The target is dihydroneopterin aldolase from an unclassified member of the Betaproteobacteria: MSLLTTKEFTDCRCIFFDELELSARIGVHPEEQNRTQKILVWLKLYLPQKNASSPSDNIKHVLDYDNVRAGITAIVSERHFYLQETLIDKIAAFCIELRNIKAVEVKIAKVEAYENCKAVGIEVIKWK

The starting design is a 79-residue minibinder: SEAAKQQNEMLELLKLMASAIENTESPTVAQRALNALRRVLREAERFRRERGADPKIEEIINKARELIAKYEERVKRMQ

The two are predicted to dock like this:
């Protein structure tokens, strides 16, 4: 579901990442220490439409999703995170500080935690 | 193997962070990427101490040092 269908966000554009796959050191269990595991990241960045495009087709005037990807990757690689809550809060804080962002939705998930579960994770919304 | 996996992840992170520094106008992204290069160097040196030298870990260490030296002043000036 997208915030774009809500009254408060009808003037917004959404830039999104779907299933961004990263290697993370994460978790409290002994078998999770000193190694990485695959995590997935879903991200939606909401910007006012008047600030989301460039009349001159100039990339300096629009959000650069390469920078978003690099920043998130650097955050995930920073250290071992015991809780998914700590990691997602850092990702959300980075994203909400980006220029012209009105809201951010972040979801992260471990995909190797349980044999009979595709994913277990956490999702947050943060408003400017 | 876990060792080979770790080495591959280090190398890919070096490539991604170097590209980020080259292409970003964001001081925050540039600084985070430079910090990531420095972390890879420390991890690679630890890997060498614990598991011994090999050509791939030496390549990673040398590349990390090269990239840090290349980008330190650029990132400092962006701040």
């Amino acid at each position: 579901m997208s915030l774009l269908t809500t009254k408060e966000f009808t003037d917004c554009r959404c830039i999104f990442f779907d299933e961004l796959e990263l290697s993370a050191r994460i978790g409290v269990h002994p078998e999770e220490q000193n190694r990485t595991q695959k995590i997935l990241v879903w991200l939606k960045l909401y910007l006012p439409q008047k600030n989301a495009s460039s009349p001159s087709d100039n990339i300096k005037h629009v959000l650069d999703y390469d920078n978003v990807r690099a920043g998130i990757t650097a955050i995930v690689s920073e250290r071992h995170f015991y809780l998914q809550e700590t990691l997602i809060d850092k990702i959300a804080a980075f994203c909400i500080e980006l220029r012209n962002i009105k809201a951010v939705e972040v979801k992260i998930a471990k995909v190797e935690a349980y044999e009979n579960c595709k994913a277990v994770g956490i999702e947050v919304i943060k408003w400017k | 193997s876990e060792a080979a996996k770790q080495q591959n992840e280090m190398l890919e992170l070096l490539k991604l962070m170097a590209s980020a520094i080259e292409n970003t106008e964001s001081p925050t992204v540039a600084q985070r990427a430079l910090n990531a290069l420095r972390r890879v160097l420390r991890e690679a040196e630890r890997f060498r101490r614990e598991r011994g030298a090999d050509p791939k870990i030496e390549e990673i260490i040398n590349k990390a040092r090269e990239l840090i030296a290349k980008y330190e002043e650029r990132v400092k000036r962006m701040q």

The site combines a helical surface of the target with neighbouring loops. From the binder's first helix, L16 and M17 rest on target T73, while K5 and E9 hydrogen-bond to target T36. Binder T24, in the following loop, hydrogen-bonds to target N67. From the second helix, V29 lies against target N67 and F94, R32 against I75, and R39 against E78.

All structures and effects here come from computer prediction, not measurement. Each candidate edits the binder and is compared with the incumbent, the best design so far.

The first candidate, R39V, leaves predicted binding essentially unchanged. Valine still touches target E78 but cannot make arginine's hydrogen bond to the backbone of target A74. Binder A36, E43 and R46 gain contacts while K5 loses its own, so gains and losses may cancel. The starting design stays.

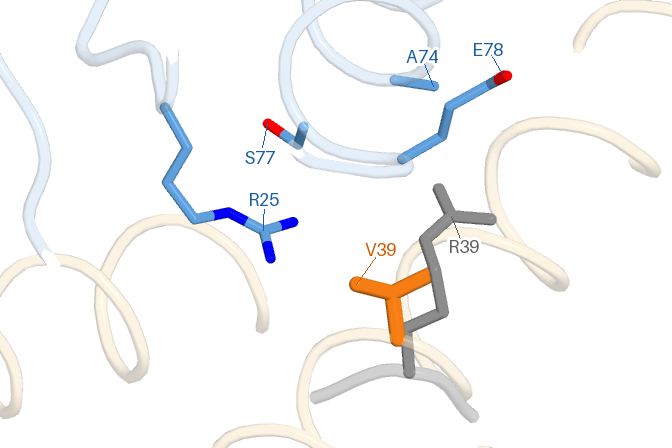
R39V near target R25, A74, S77 and E78, with the old side chain gray, the new one orange and target residues blue. The close-ups each come from a single predicted structure, whose polar contacts are dashed; the text follows the consensus of the predictions, so the two can differ.

N23D/E25K is expected to reduce affinity. Position 23, ending the first helix, loses its faint contact with target D64, which may repel an aspartate. In the loop, the new lysine leaves target K60, also a like charge, and only grazes target N67.

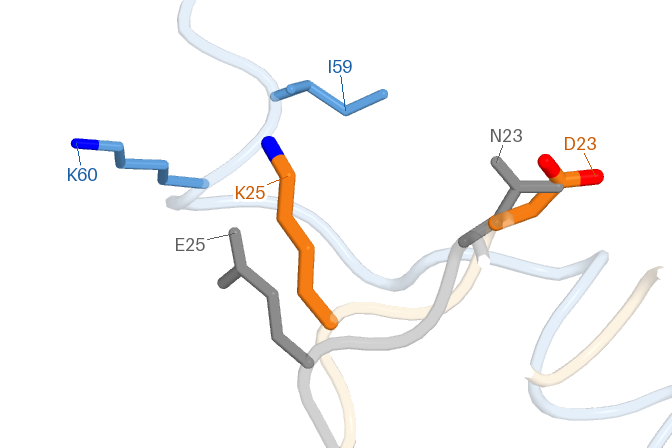
N23D and E25K, with target I59 and K60.

With M17K/A20H/R32V, predicted binding is sharply reduced, and no reliable complex emerges. Methionine had covered target A70 and T73, alanine had brushed A70, and arginine had reached I75. A charge and a bulky ring may fit poorly against such small residues, though the three edits cannot be separated.

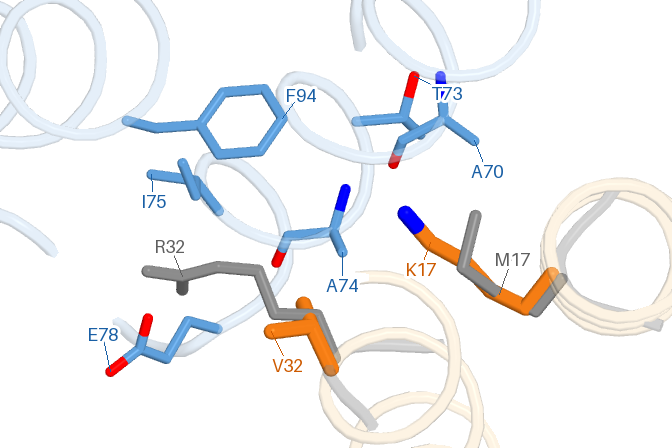
R32V and M17K laid onto the earlier pose, near target A70, T73, A74 and I75.

E2V/L16M/T24I is predicted to be very damaging, leaving the binder's placement uncertain. Glutamate had skimmed target R35 and T36, and leucine had rested on T73. Isoleucine lacks the hydroxyl that threonine can offer target N67, one possible cause.

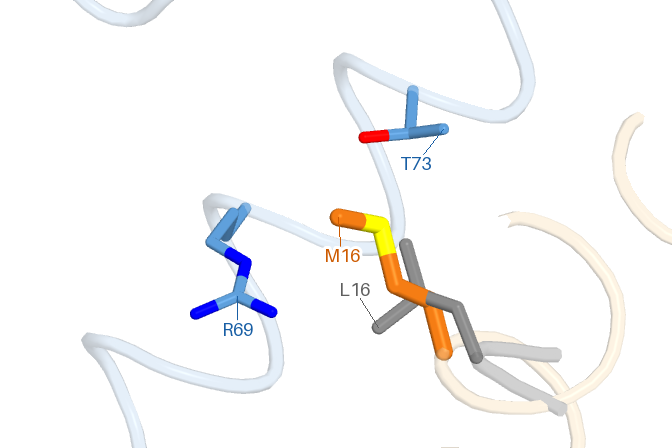
L16M beside target R69 and T73.

T28I/R39V improves predicted binding and becomes the incumbent. Early in the second helix, T28 had no stable partner, whereas isoleucine meets the ring of target F94. Binder R32 also gains a salt bridge to target E78, and A36 settles against target A74. Since R39V alone was neutral, the new hydrophobic contact at 28 is the likely source of the gain.

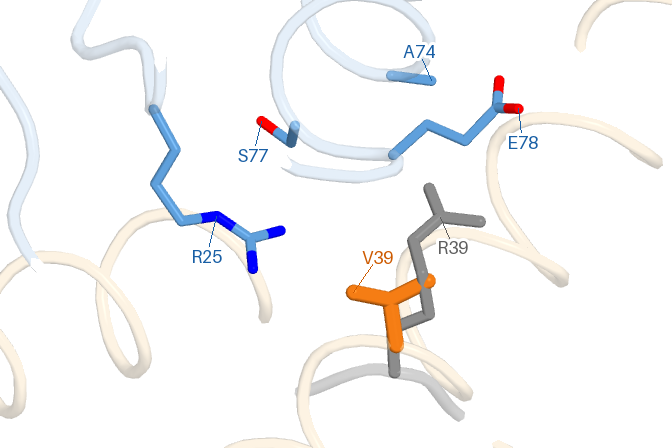
R39V with target R25, A74, S77 and E78.

E2P/L16K/E43S is expected to reduce affinity greatly, and the model finds no convincing arrangement. It replaces a marginal contact at 2, the leucine on target T73, and a glutamate paired with target R25. Serine cannot form that salt bridge, which may explain part of the loss.

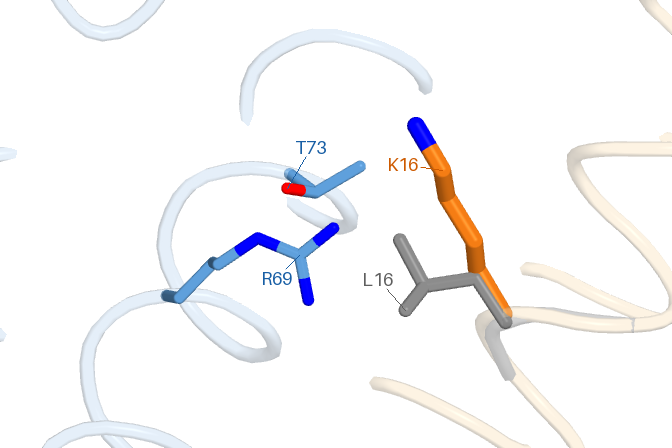
L16K laid onto the earlier pose, beside target R69 and T73.

For K5R/A20L, predicted binding is reduced. Leucine presses on target A70 more fully than alanine did, but the binder shifts and its M17 loses that same partner. Arginine keeps none of lysine's hydrogen bonds to target T36, and binder E9 also lets go there. A larger side chain can gain one contact while apparently displacing others.

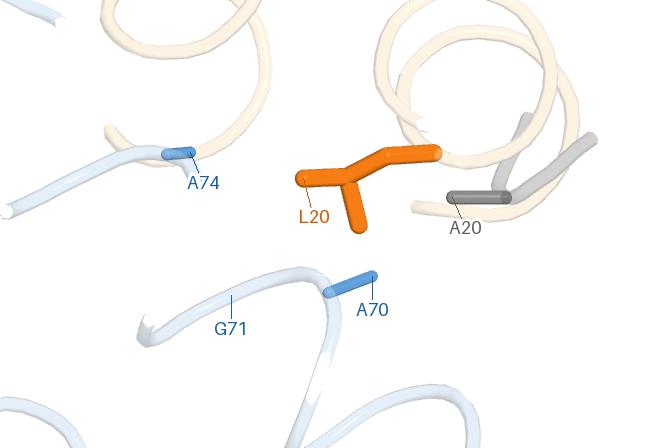
A20L with target A70, G71 and A74.

T24I on its own is predicted to be severely damaging. Isoleucine still touches target N67, but the hydrogen bond is gone, as are those from binder K5 to target T36. This loop position seems to suit a small polar residue, and the edit may also account for much of the loss with E2V/L16M/T24I.

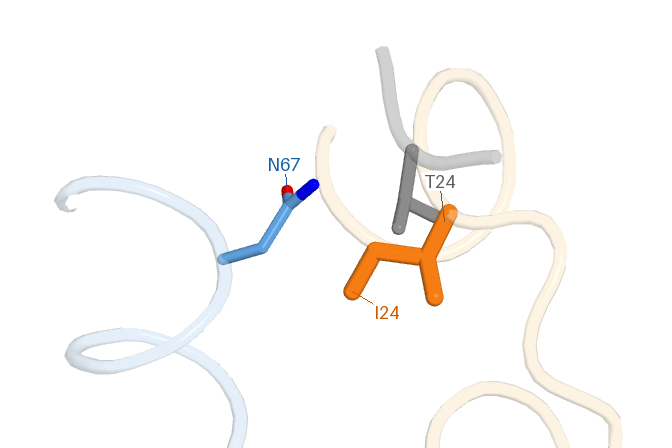
T24I next to target N67.

E12T/L16E/R32A is expected to enhance affinity and takes over as the incumbent. Position 12 has no lasting contact before or after, and glutamate at 16 only brushes target R69 and T73, where leucine had rested on T73. At 32, alanine gives up the salt bridge to target E78, escapes the like charge of K90, and nestles among A74, I75 and E78.

The binder shifts: its K5 releases target T36, its S26 reaches F94, and its I28 adds I75 and K90. A small residue at 32 plausibly lets the second helix sit closer, although this edit is not tested alone.

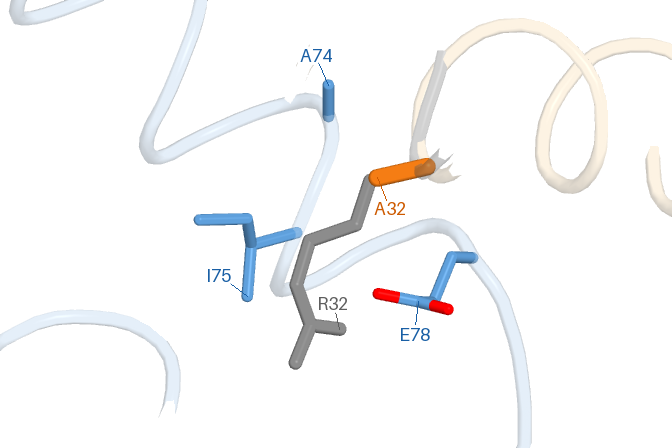
R32A with target A74, I75 and E78, the old binder laid onto the new pose.

E16Y/I28M/A36G reduces predicted binding. Tyrosine gains a hydrogen bond to target R69 and leans on T73. However, methionine keeps only target K90 and F94, dropping isoleucine's contacts with I75 and A93. Glycine loosens the contact with target S77, and binder S26 leaves F94. Weaker packing along the second helix probably outweighs the new bond.

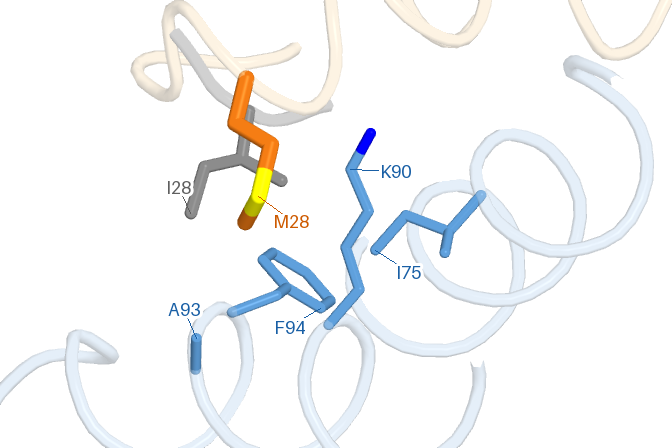
I28M among target I75, K90, A93 and F94.

Under V29G/E43L, predicted binding falls steeply and no trustworthy pose remains. Glycine removes the side chain covering target G71 and F94, and tends to destabilize helices. Leucine cannot pair with the charge of target R25. Either change could be responsible.

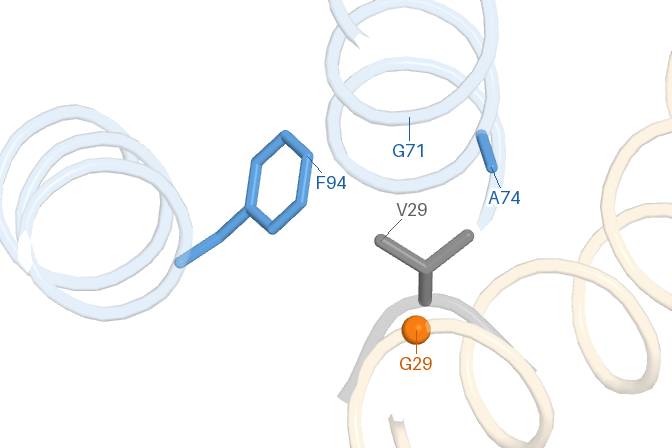
V29G laid onto the earlier pose, near target G71, A74 and F94.

E43D is predicted to be advantageous and is carried forward. Aspartate, one carbon shorter, keeps the salt bridge to target R25 but no longer lies against it. The contacts do not explain the gain, though a shorter acid may hold the pair with less flexibility.

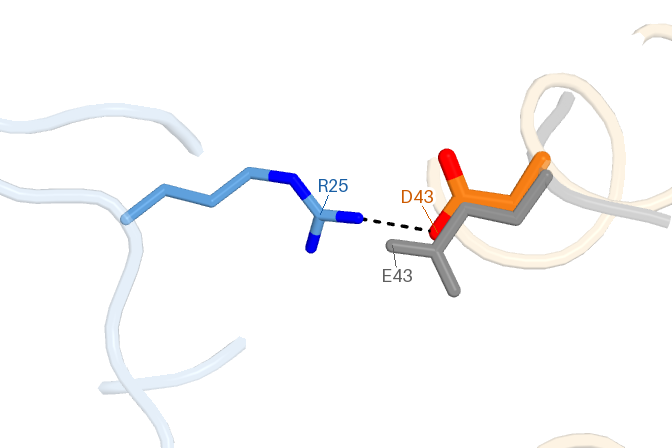
E43D opposite target R25.

S26D is expected to reduce affinity drastically, with no dependable complex. The loop serine had sat against target F94. Aspartate would bring a negative charge up to that nonpolar ring and near target E97, a likely mismatch on both counts.

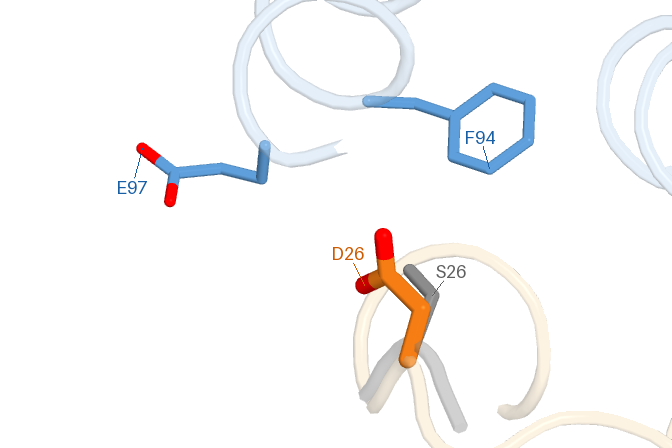
S26D laid onto the earlier pose, with target F94 and E97.

V29R/V39R is predicted to be highly damaging, and the binder's position becomes unclear. Valine at 39 only skimmed the target, and arginine was acceptable there in the starting design. Suspicion therefore falls on 29, where a long, charged side chain would have to fit against target G71 and F94.

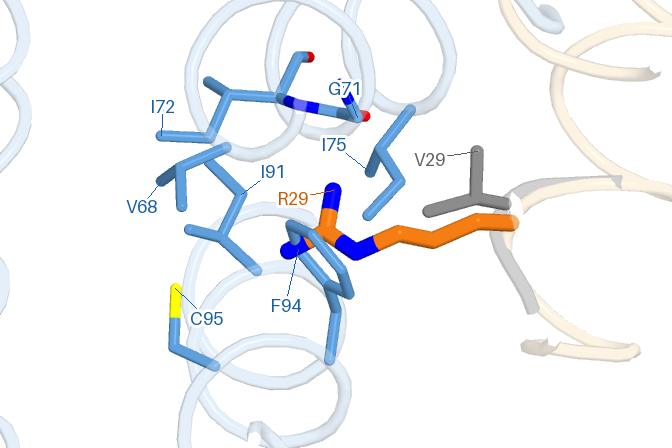
V29R laid onto the earlier pose, among target G71, I75, I91 and F94.

With D43Y/R46T, predicted binding is greatly reduced, again without a credible pose. Tyrosine removes the salt bridge to target R25, while threonine replaces an arginine that scarcely reached target N34. Every candidate lacking an acid at 43 has fared badly, though each carries other edits too.

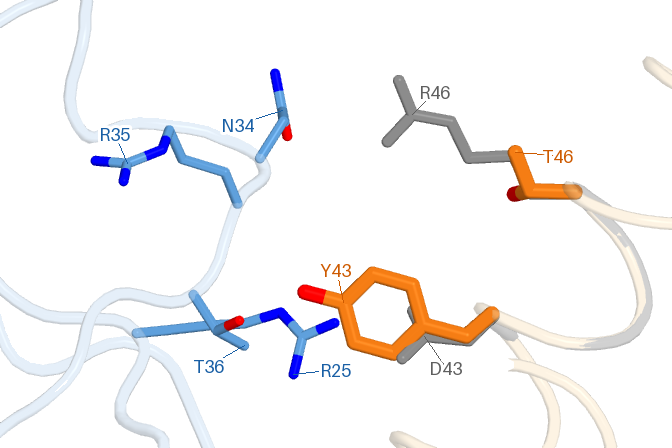
D43Y and R46T laid onto the earlier pose, near target R25 and N34.

A36V is expected to cause a large drop in affinity, and no secure placement is found. Alanine had fitted against target S77. Two extra methyl groups probably crowd the meeting of the two helices, and valine is also a poorer helix former.

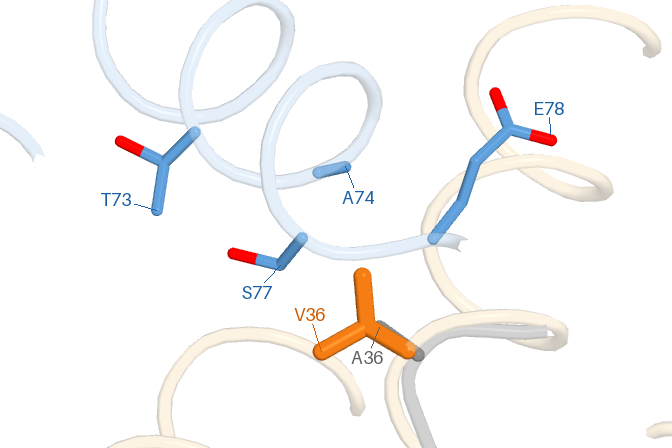
A36V laid onto the earlier pose, with target T73, A74, S77 and E78.

For E16D/N35R, predicted binding is reduced. Aspartate keeps only a faint contact with target R69. On the second helix, arginine trades asparagine's hydrogen bond to target E78 for a salt bridge, but comes close to target K90, and binder I28 loses target A93. Repulsion may offset the new charge pair.

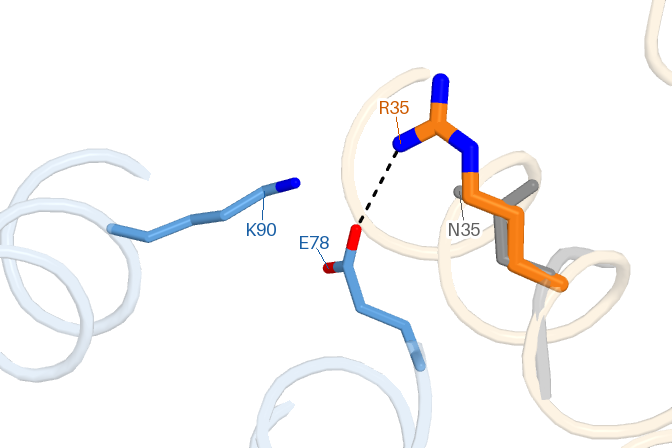
N35R with target E78 and K90.

I28V/A32R/V39R is predicted to be strongly damaging. Valine retains only target F94 of isoleucine's partners. Arginine at 32 pairs with target E78 but approaches K90, and arginine at 39 touches target E78 and R79 but approaches R25. Binder S26 leaves target F94, while E9 and T24 regain their hydrogen bonds to the target. Those bonds seem insufficient to offset lost packing and like charges.

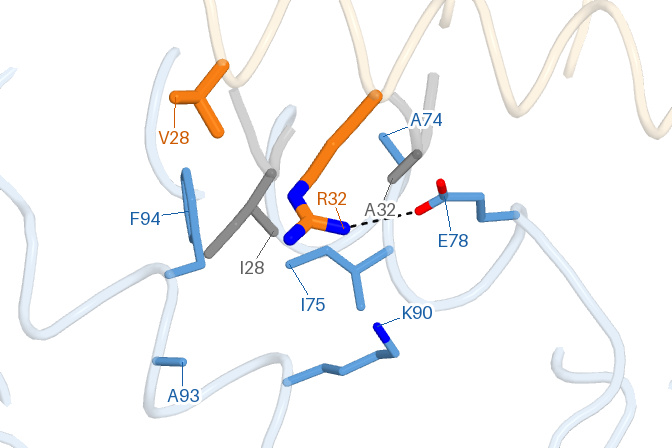
A32R and I28V near target I75, E78, K90, A93 and F94.

The best design overall carries E12T/L16E/T28I/R32A/V39/D43, the last two from R39V and E43D. It has a confidently modelled interface and far better predicted binding than the start: SEAAKQQNEMLTLLKEMASAIENTESPIVAQAALNALRVVLRDAERFRRERGADPKIEEIINKARELIAKYEERVKRMQ

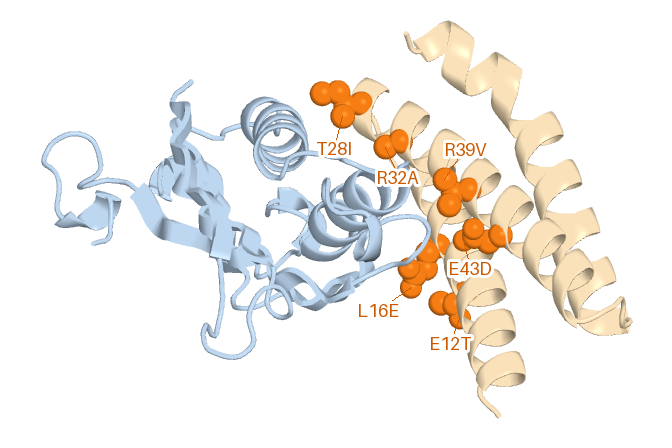
The final complex, with the target pale blue, the binder pale orange and side chains that differ from the start as orange spheres.

The predictions favor a binder whose second helix lies close against the target. Isoleucine at 28 covers target I75, K90, A93 and F94, with valine at 29 and a small, uncharged serine at 26 completing the cover of F94. Alanines suit 32 and 36, where room appears limited. Binder L13 and M17 add nonpolar contacts with target S77, T73 and A74.

Around this core, the predictions favor neutral asparagine at 35 for target E78, aspartate at 43 for target R25, and threonine over isoleucine at 24. They argue against negative charge at 26, extra bulk at 36, and probably glycine or a charged residue at 29. Arginines reaching for target E78 call for caution, because the target's own K90 and R25 lie close by.